# Mutating a nanobody against an HMA domain-containing protein

The target was an HMA domain-containing protein from Flavobacteriia: MKTIVLIALLTVVGTAWGQKAPKTQTIVIHTSAECAECEERLESGLNFTKGVSFAELDLETRDVTIKYSTKKMTPEKLRSIINELGYDADGTKAKPEALEKLPSCCKPGGMEKHE

The starting nanobody, numbered sequentially along its chain, was: QVQLVESGGGPVEAGGSLRLSCAASGRINSKYFFAWFRQAPGKEREFLSVLKWSRPTASIADSVKGRFTMSRDPAKITVYLQMNGLKPEDTAVYYCAATPPERGRIISDPGAYDDWGQGTQVTVSS

Predicted structure:
């Protein structure tokens, strides 16, 4: 096995692979959430999830910023949780059952945002 | 695309405080993320905090939570790092960085950032 000077970032050909990852990371995920009810629902769902310590949705851009524990959580699981709450997450789609349960303003083709 | 200039570093005694400033210019919009990193000699850049330009709230790294806070002033197009309870292990070059968002980006990773300041030295004596 050839060893080049170790890069502390994510690399292939892992040896001490996961041990270089930070304990926490912060990710931005684009969602389908558009309204104040969606903001509250999404932020509450994420902030009460084990391994999430910060979640804030920007309604203007529909991006959610999430700080998470790398031991307990992954970006893929975060997207899945968002999908289970009824929202698209980056390239993944909302679970149909969860989408059906959303308030009217949160569904595809929903109403204008309340101001 | 975004120019960043850090200031406010310097020597400080242990237990002291410093406020770093990062003045930004260029094409900035509400979607941009601004972050603080630091790099001690012989170590890799360490993430400290990040905020989205449109929002006042920052995500802070656990290693400095409770001691460091990040804020912004939209009128001055400036982000700040308030550092309290400084320790000798906080000695480092402190960097401001900026990037527009991309889906799924890990914004606590230095590799996520396109634009960097030149850094400001903070030296904490015991």
């Amino acid at each position: 096995m050839k060893t080049i000077v170790l890069i502390a970032l994510l690399t292939v050909v892992g040896t001490a692979w996961g041990q270089k990852a930070p304990k926490t990371q912060t990710i931005v995920i684009h969602t389908s959430a558009e309204c104040a009810e969606c903001e509250e629902r999404l932020e509450s769902g994420l902030n009460f999830t084990k391994g999430v310590s910060f979640a804030e949705l920007d309604l203007e851009t529909r991006d959610v910023t999430i700080k998470y524990s790398t031991k307990k959580m992954t970006p893929e699981k975060l997207r899945s949780i968002i999908n289970e709450l009824g929202y698209d997450a980056d390239g993944t789609k909302a679970k149909p059952e969860a989408l059906e349960k959303l308030p009217s303003c949160c569904k595809p083709g929903g109403m204008e945002k309340h101001e | 695309q975004v120019q960043l200039v850090e200031s406010g570093g310097g020597p400080v005694e242990a237990g002291g405080s410093l406020r770093l400033s990062c003045a930004a210019s260029g094409r900035i919009n509400s979607k941009y993320f601004f972050a603080w990193f630091r790099q001690a000699p012989g170590k890799e850049r360490e993430f400290l905090s990040v905020l989205k330009w449109s929002r006042p709230t920052a995500s802070i790294a656990d290693s400095v939570k409770g001691r460091f806070t990040m804020s912004r002033d939209p009128a001055k197009i400036t982000v700040y790092l308030q550092m309290n309870g400084l320790k000798p292990e906080d000695t480092a070059v402190y960097y401001c960085a900026a990037t527009p968002p991309e889906r799924g980006r890990i914004i606590s990773d230095p590799g996520a950032y396109d634009d960097w300041g030149q850094g400001t030295q903070v030296t904490v004596s015991s």

All structures and effects described here were predicted, and none came from a binding measurement.

Step 1. Two CDR3 mutations, R to P at position 103 and R to Y at position 105, made predicted binding much stronger. R103 had rested against target D90, whereas P103 lay against target H30. Y105 kept the backbone hydrogen bond to target V28. Elsewhere, binder F33 reached target T65, binder R55 formed a salt bridge with target E39, and binder S59 traded a hydrogen bond to target T26 for contact with target F54. Proline may have stiffened the loop in a useful shape, but neither mutation could be credited alone. This variant became the parent sequence.

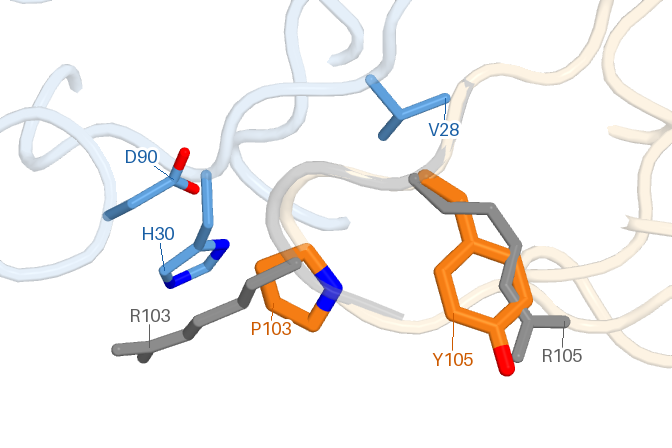
R to P at position 103 and R to Y at position 105 near target V28, H30 and D90, with old side chains gray, new ones orange and target residues blue. Each close-up shows one of several predicted models, with close polar atoms joined by dashes; only those that persist from model to model count as bonds in the text.

Step 2. F to Y at position 33, in CDR1, was predicted to be helpful. The ring still sat against target V28 and T65, and the added hydroxyl made a hydrogen bond to T65. Threonine offers both a methyl group and a hydroxyl, so tyrosine probably suited this partly polar patch better than phenylalanine did. Y33 was carried forward in the parent sequence.

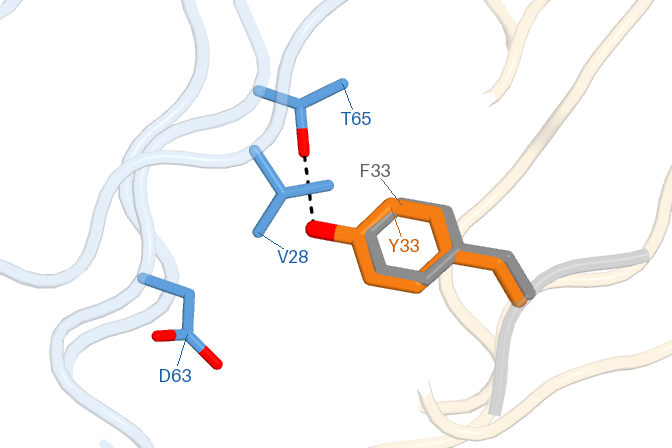
F to Y at position 33, with target V28, D63 and T65.

Step 3. In CDR2, S to N at position 54 and A to I at position 58 were predicted to be very harmful. Binder S54 had hydrogen-bonded to target D58, while binder A58 only grazed target F54. The variant could not be placed reliably on the target, so its contacts were unknown. Both replacements were larger, which made crowding a possible cause. The parent sequence stayed as it was.

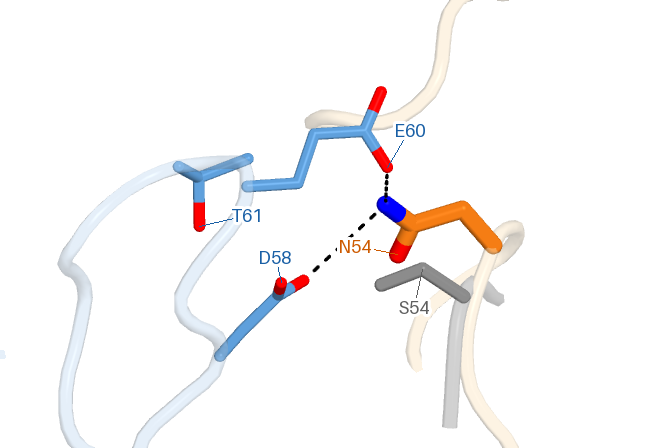
S to N at position 54, with target D58, E60 and T61.

Step 4. With P to N at position 103 and Y to L at position 105, predicted binding was much weaker, and the pair was dropped. N103 touched target D90 instead of H30, L105 kept the backbone bond to target V28, and binder S30 lost a hydrogen bond to target E60. Like the original arginine, asparagine lay by D90 in a poorer design. This hinted that proline against H30 mattered, although position 105 had changed both times.

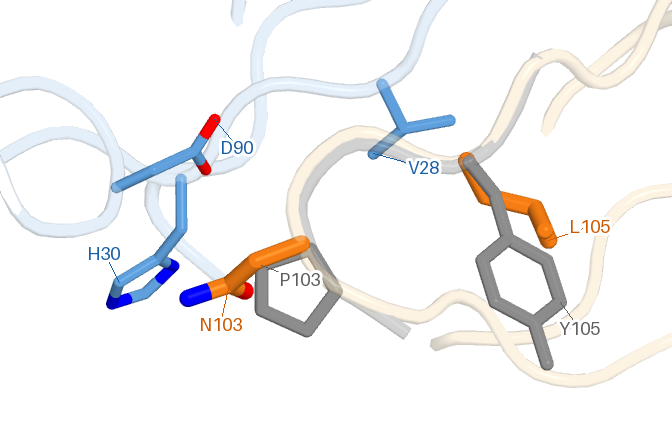
P to N at position 103 and Y to L at position 105 near target V28, H30 and D90, with the old binder overlaid on the new pose.

Step 5. K to R at position 52 in CDR2, with I to N at position 107 in CDR3, greatly weakened predicted binding. K52 had made a salt bridge with target D58 and a hydrogen bond to target T61, while I107 lay against target T26 and V28. No dependable complex emerged. A polar asparagine may have suited the valine surface poorly, but either mutation could have been responsible, and neither was kept.

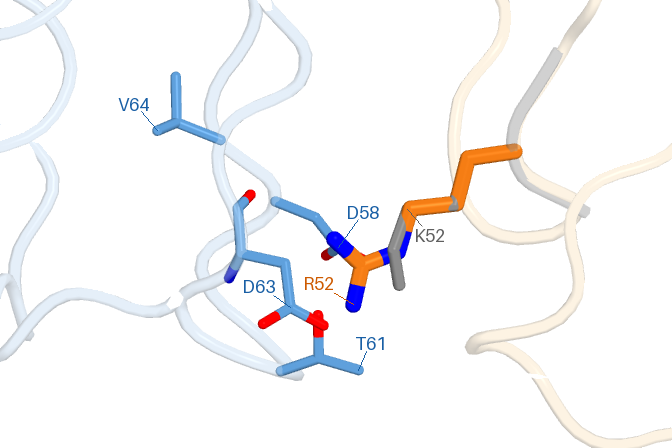
K to R at position 52, overlaid on the earlier pose, with target D58, T61, D63 and V64.

Step 6. T to I at position 99 and I to L at position 107, both in CDR3, were predicted to be very harmful and were discarded. Position 99 had no stable contact with the target before or after. L107 retained the backbone bond to target T26 and still touched T26 and V28. Binder V50 gained contact with T26 as binder S108 stopped nestling against it, and binder K52 added a salt bridge to target D63. These modest shifts did not readily explain so large a loss.

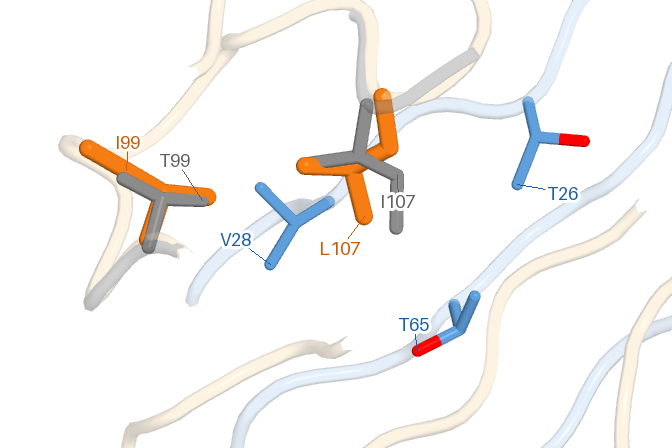
T to I at position 99 and I to L at position 107, with target T26, V28 and T65.

Step 7. On its own, K to R at position 52 made predicted binding much weaker. Arginine kept the salt bridge to target D58 and the hydrogen bond to target T61, and even added a salt bridge to target D63. Binder R55 lost its contact with D58 and bonded to the backbone of target L57. The bulkier charged group may have disturbed CDR2, though the contacts gave no clear reason. An extra salt bridge did not ensure a better design, and lysine stayed.

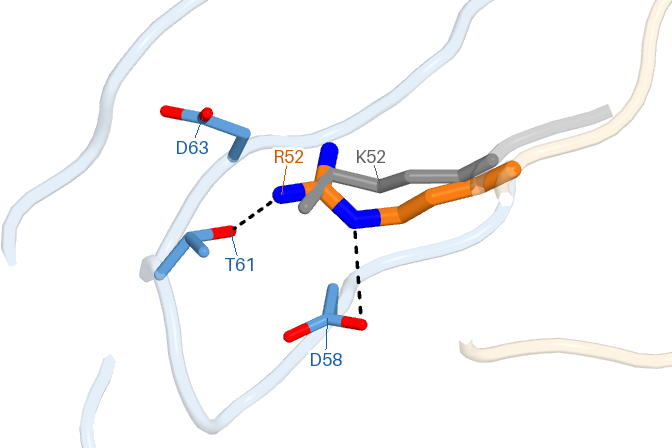
K to R at position 52, with target D58, T61 and D63.

Step 8. The CDR1 mutations S to D at position 30 and K to P at position 31 were predicted to be very harmful. S30 had hydrogen-bonded to target E60, and K31 had formed a salt bridge with target D63. The variant's placement was uncertain, but adding a negative charge and removing a positive one beside two acidic residues was plausibly unfavorable. Proline might also have distorted the loop. Both mutations were left behind.

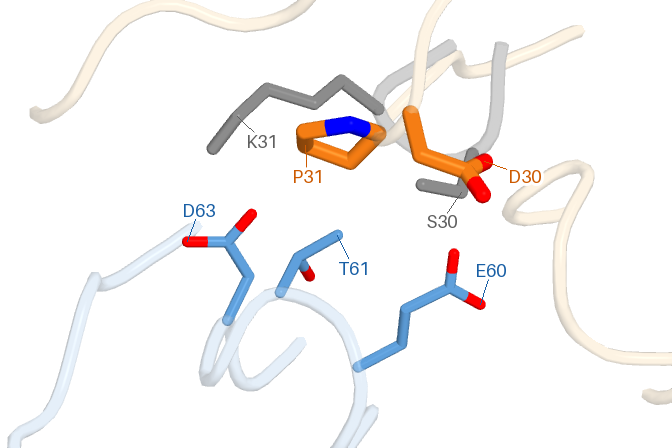
S to D at position 30 and K to P at position 31, overlaid on the earlier pose, with target E60, T61 and D63.

Step 9. After S to N at position 108, in CDR3, predicted binding was weaker. Serine had fitted against target T26 and hydrogen-bonded to its backbone. Asparagine bonded to the backbone of both target T24 and T26, but leaned on Q25 instead. The close fit of the smaller side chain may have been worth more than the added bond, and the parent sequence kept S108.

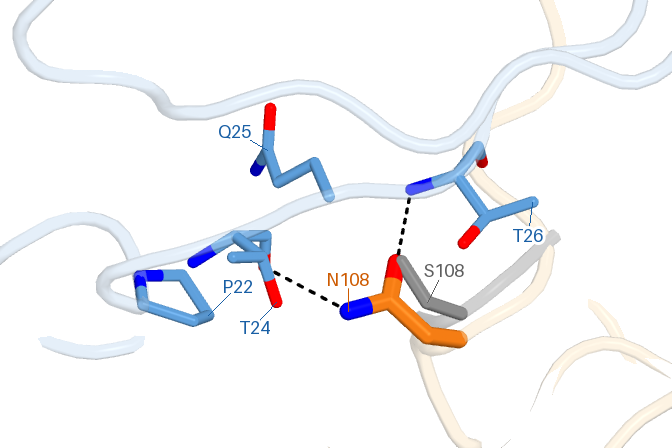
S to N at position 108, with target P22, T24, Q25 and T26.

Step 10. K to Y at position 52 and S to L at position 59, both in CDR2, were predicted to be very harmful and were not adopted. K52 had paired with target D58, and S59 had touched target F54. No trustworthy arrangement was found for the variant. Tyrosine could not supply lysine's positive charge, a likely cost in this acidic region, while the effect of leucine remained unresolved.

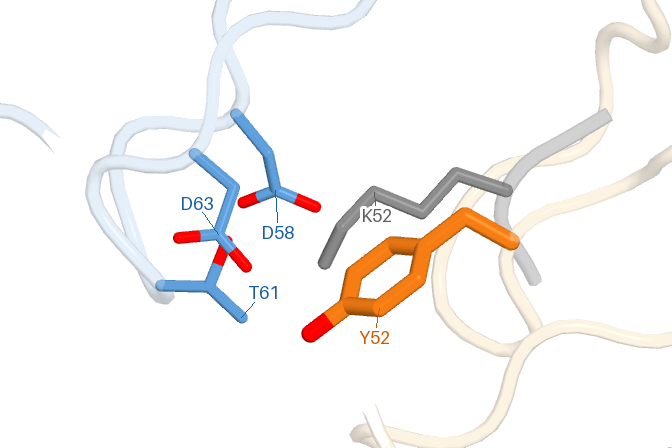
K to Y at position 52, with target D58, T61 and D63.

Step 11. Combining Y to F at position 33 with S to R at position 108 left predicted binding much weaker. The first mutation removed the hydroxyl that bonded to target T65, undoing step 2. The second put a long, charged side chain where serine had fitted against target T26. Both may have contributed, but there was no reliable structure to show how. The parent sequence was unchanged.

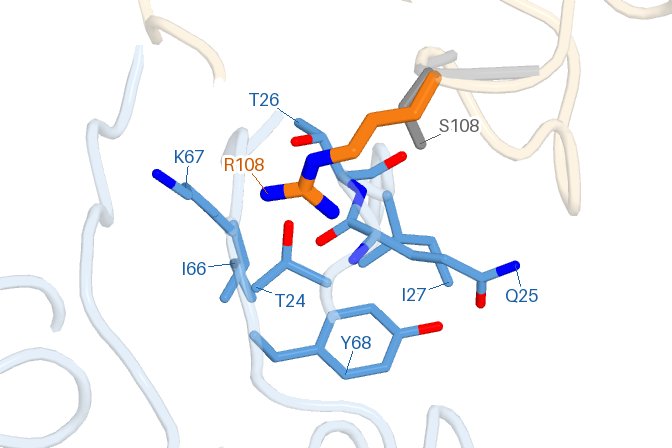
S to R at position 108, overlaid on the earlier pose, with target residues including T24, Q25, T26 and K67.

Step 12. Y to W at position 33 was predicted to be very harmful. Tyrosine had covered target V28 and T65 and hydrogen-bonded to the latter, whereas the tryptophan variant had no well-defined position on the target. Its double ring was probably too large or differently shaped for the site, since phenylalanine had occupied it even without a hydroxyl. Y33 was retained.

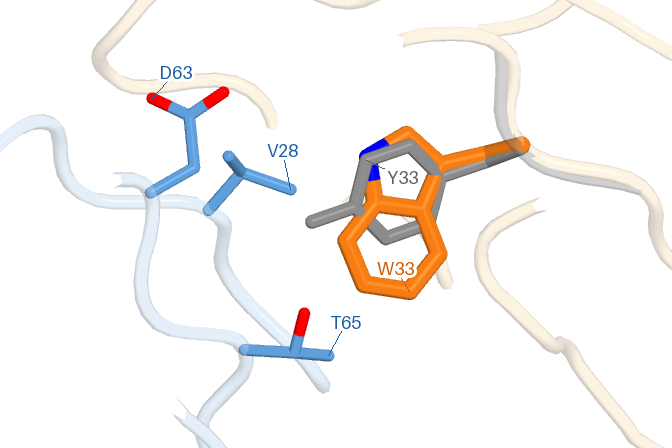
Y to W at position 33, overlaid on the earlier pose, with target V28, D63 and T65.

Step 13. S to E at position 54, together with S to T at position 108, gave much weaker predicted binding and was rejected. The serines had hydrogen-bonded to target D58 and the backbone of target T26, respectively. The new contacts could not be established. Glutamate may have been repelled by D58, and threonine's extra methyl group may have crowded T26, but the two effects were not separated.

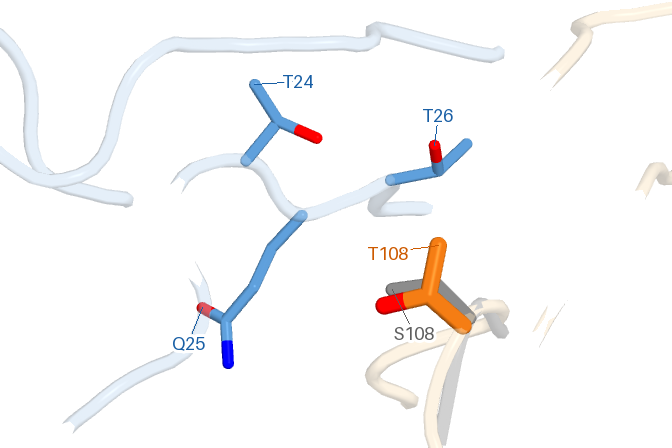
S to T at position 108, overlaid on the earlier pose, with target T24, Q25 and T26.

Step 14. Y to F at position 33 and G to R at position 104, in CDR3, were predicted to be very harmful. G104 had made a backbone hydrogen bond with target V28, a close approach that may have depended on glycine's small size and flexibility. The hydroxyl that bonded to target T65 was also gone, so arginine could not take all the blame. The variant yielded no credible complex and was set aside.

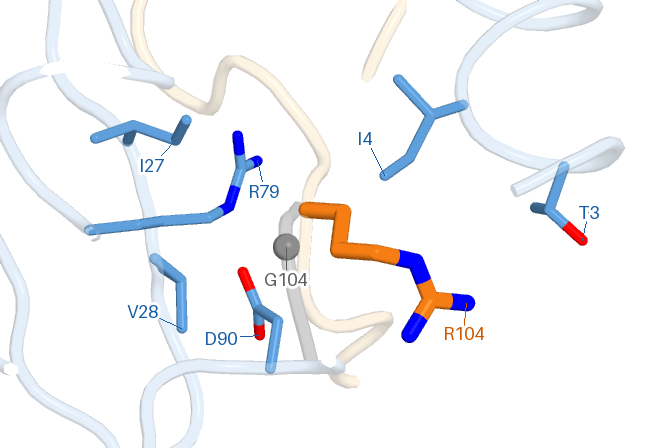
G to R at position 104, with target residues including I27, V28, R79 and D90.

Step 15. T to E at position 57, in CDR2, sharply weakened predicted binding. Threonine had touched target F54 and hydrogen-bonded to target E56. Glutamate touched both but lost the bond, replacing a hydrogen-bond donor with a negative charge beside another acid. That mismatch probably outweighed the contacts that binder K52 gained with target T61 and D63. T57 remained in the parent sequence.

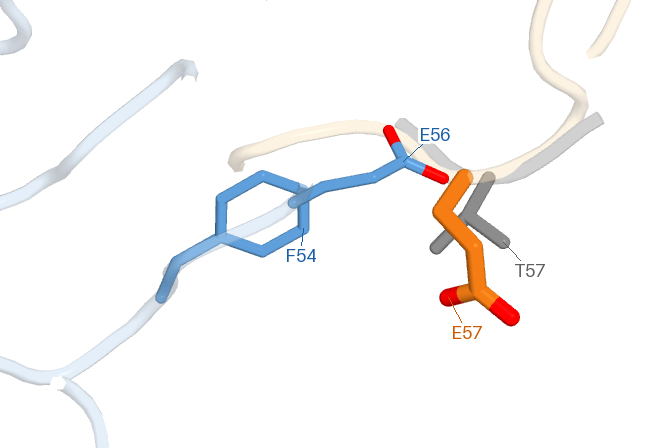
T to E at position 57, with target F54 and E56.

Step 16. Y to R at position 105 and S to L at position 108 were predicted to be very harmful, and neither was carried forward. The old residues had bonded to the target backbone at V28 and T26, respectively, and the variant could not be positioned with confidence. Arginine at 105 had supported the V28 bond in the starting design. Leucine, bulky and lacking a hydroxyl, was therefore a plausible but unproven culprit.

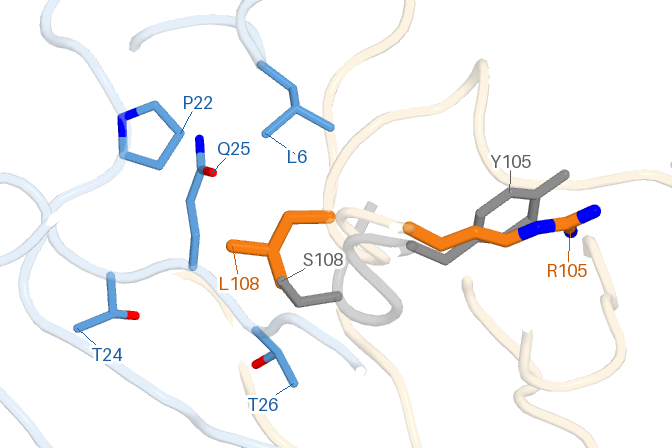
Y to R at position 105 and S to L at position 108, with target L6, P22, T24, Q25 and T26.

Step 17. I to L at position 107, now alone, made predicted binding much weaker and was not kept. Leucine preserved the backbone bond to target T26 and the contacts with T26 and V28. As in step 6, binder V50 and K52 gained contacts while binder S108 lost its close fit against T26. Leucine was thus enough to cause a large loss without the mutation at position 99. Moving the side-chain branch one carbon farther from the backbone may have changed how CDR3 lay along the target strand.

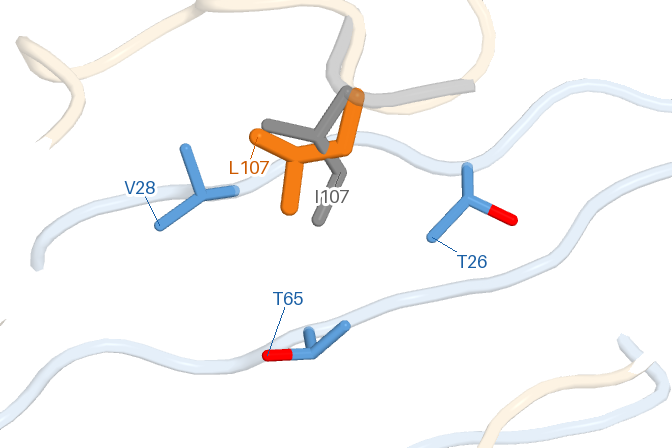
I to L at position 107, with target T26, V28 and T65.

Step 18. Y to T at position 105 and I to V at position 107 were predicted to be helpful, and both entered the parent sequence. The backbone bonds to target V28 and T26 persisted, and V107 still touched both residues. Binder V50 gained contact with target T26, and binder K52 with target T61, but both gains had also appeared in step 17 and could not alone explain the result. This time binder S108 kept its fit. Threonine and valine branch at the beta carbon and favor extended strands, which may have steadied the pairing, although neither mutation was tested alone.

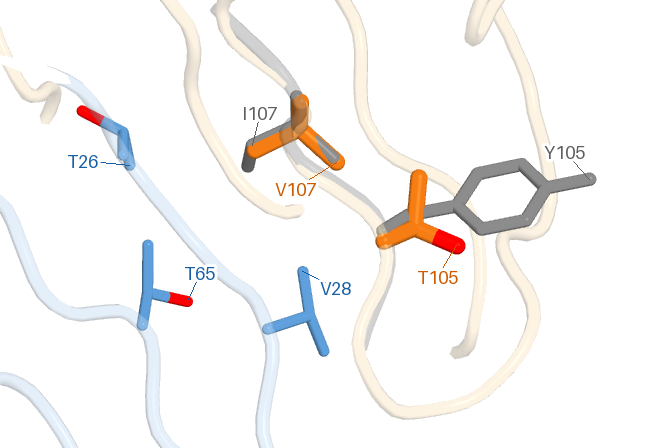
Y to T at position 105 and I to V at position 107, with target T26, V28 and T65.

The best design came from step 18, and its predicted binding was much stronger than that of the starting nanobody. It carried Y33, P103, T105 and V107, and its interface was modelled with confidence.

Its sequence was: QVQLVESGGGPVEAGGSLRLSCAASGRINSKYYFAWFRQAPGKEREFLSVLKWSRPTASIADSVKGRFTMSRDPAKITVYLQMNGLKPEDTAVYYCAATPPEPGTIVSDPGAYDDWGQGTQVTVSS

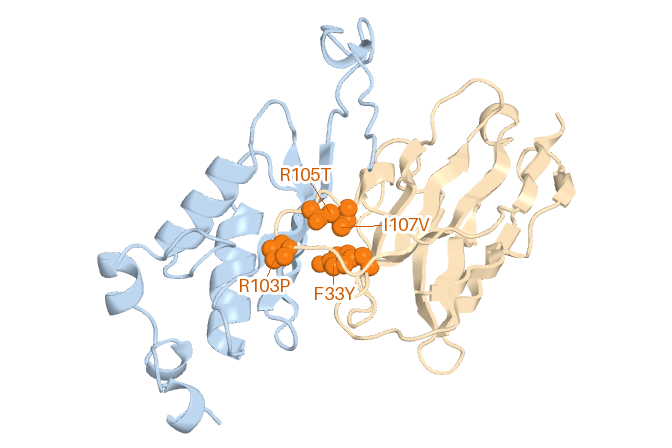
The whole final complex, with the target pale blue, the binder pale orange and the side chains that differ from the start as orange spheres.

Overall, the predictions favored a CDR3 that paired backbone to backbone with the target strand at T26 and V28, through binder positions 104, 105 and 107. The best combination placed proline at 103 against target H30, followed by glycine at 104, threonine at 105 and isoleucine at 106 against target Q25 and I27. Position 107 suited a beta-branched hydrophobic residue, valine or isoleucine, rather than leucine. Every variant that replaced the small, hydrogen-bonding S108 fared worse, although only asparagine was tried alone.

In CDR1, the predictions favored tyrosine at 33 over phenylalanine or tryptophan, for contact with target V28 and a hydrogen bond to target T65. Facing the target's acidic E56, D58, E60 and D63, they favored keeping the binder's positive K31, K52 and R55 and its small hydroxyl-bearing S30, S54 and T57. They argued against adding acidic side chains there, against arginine in place of K52, and against accepting extra bulk merely because it brought another contact.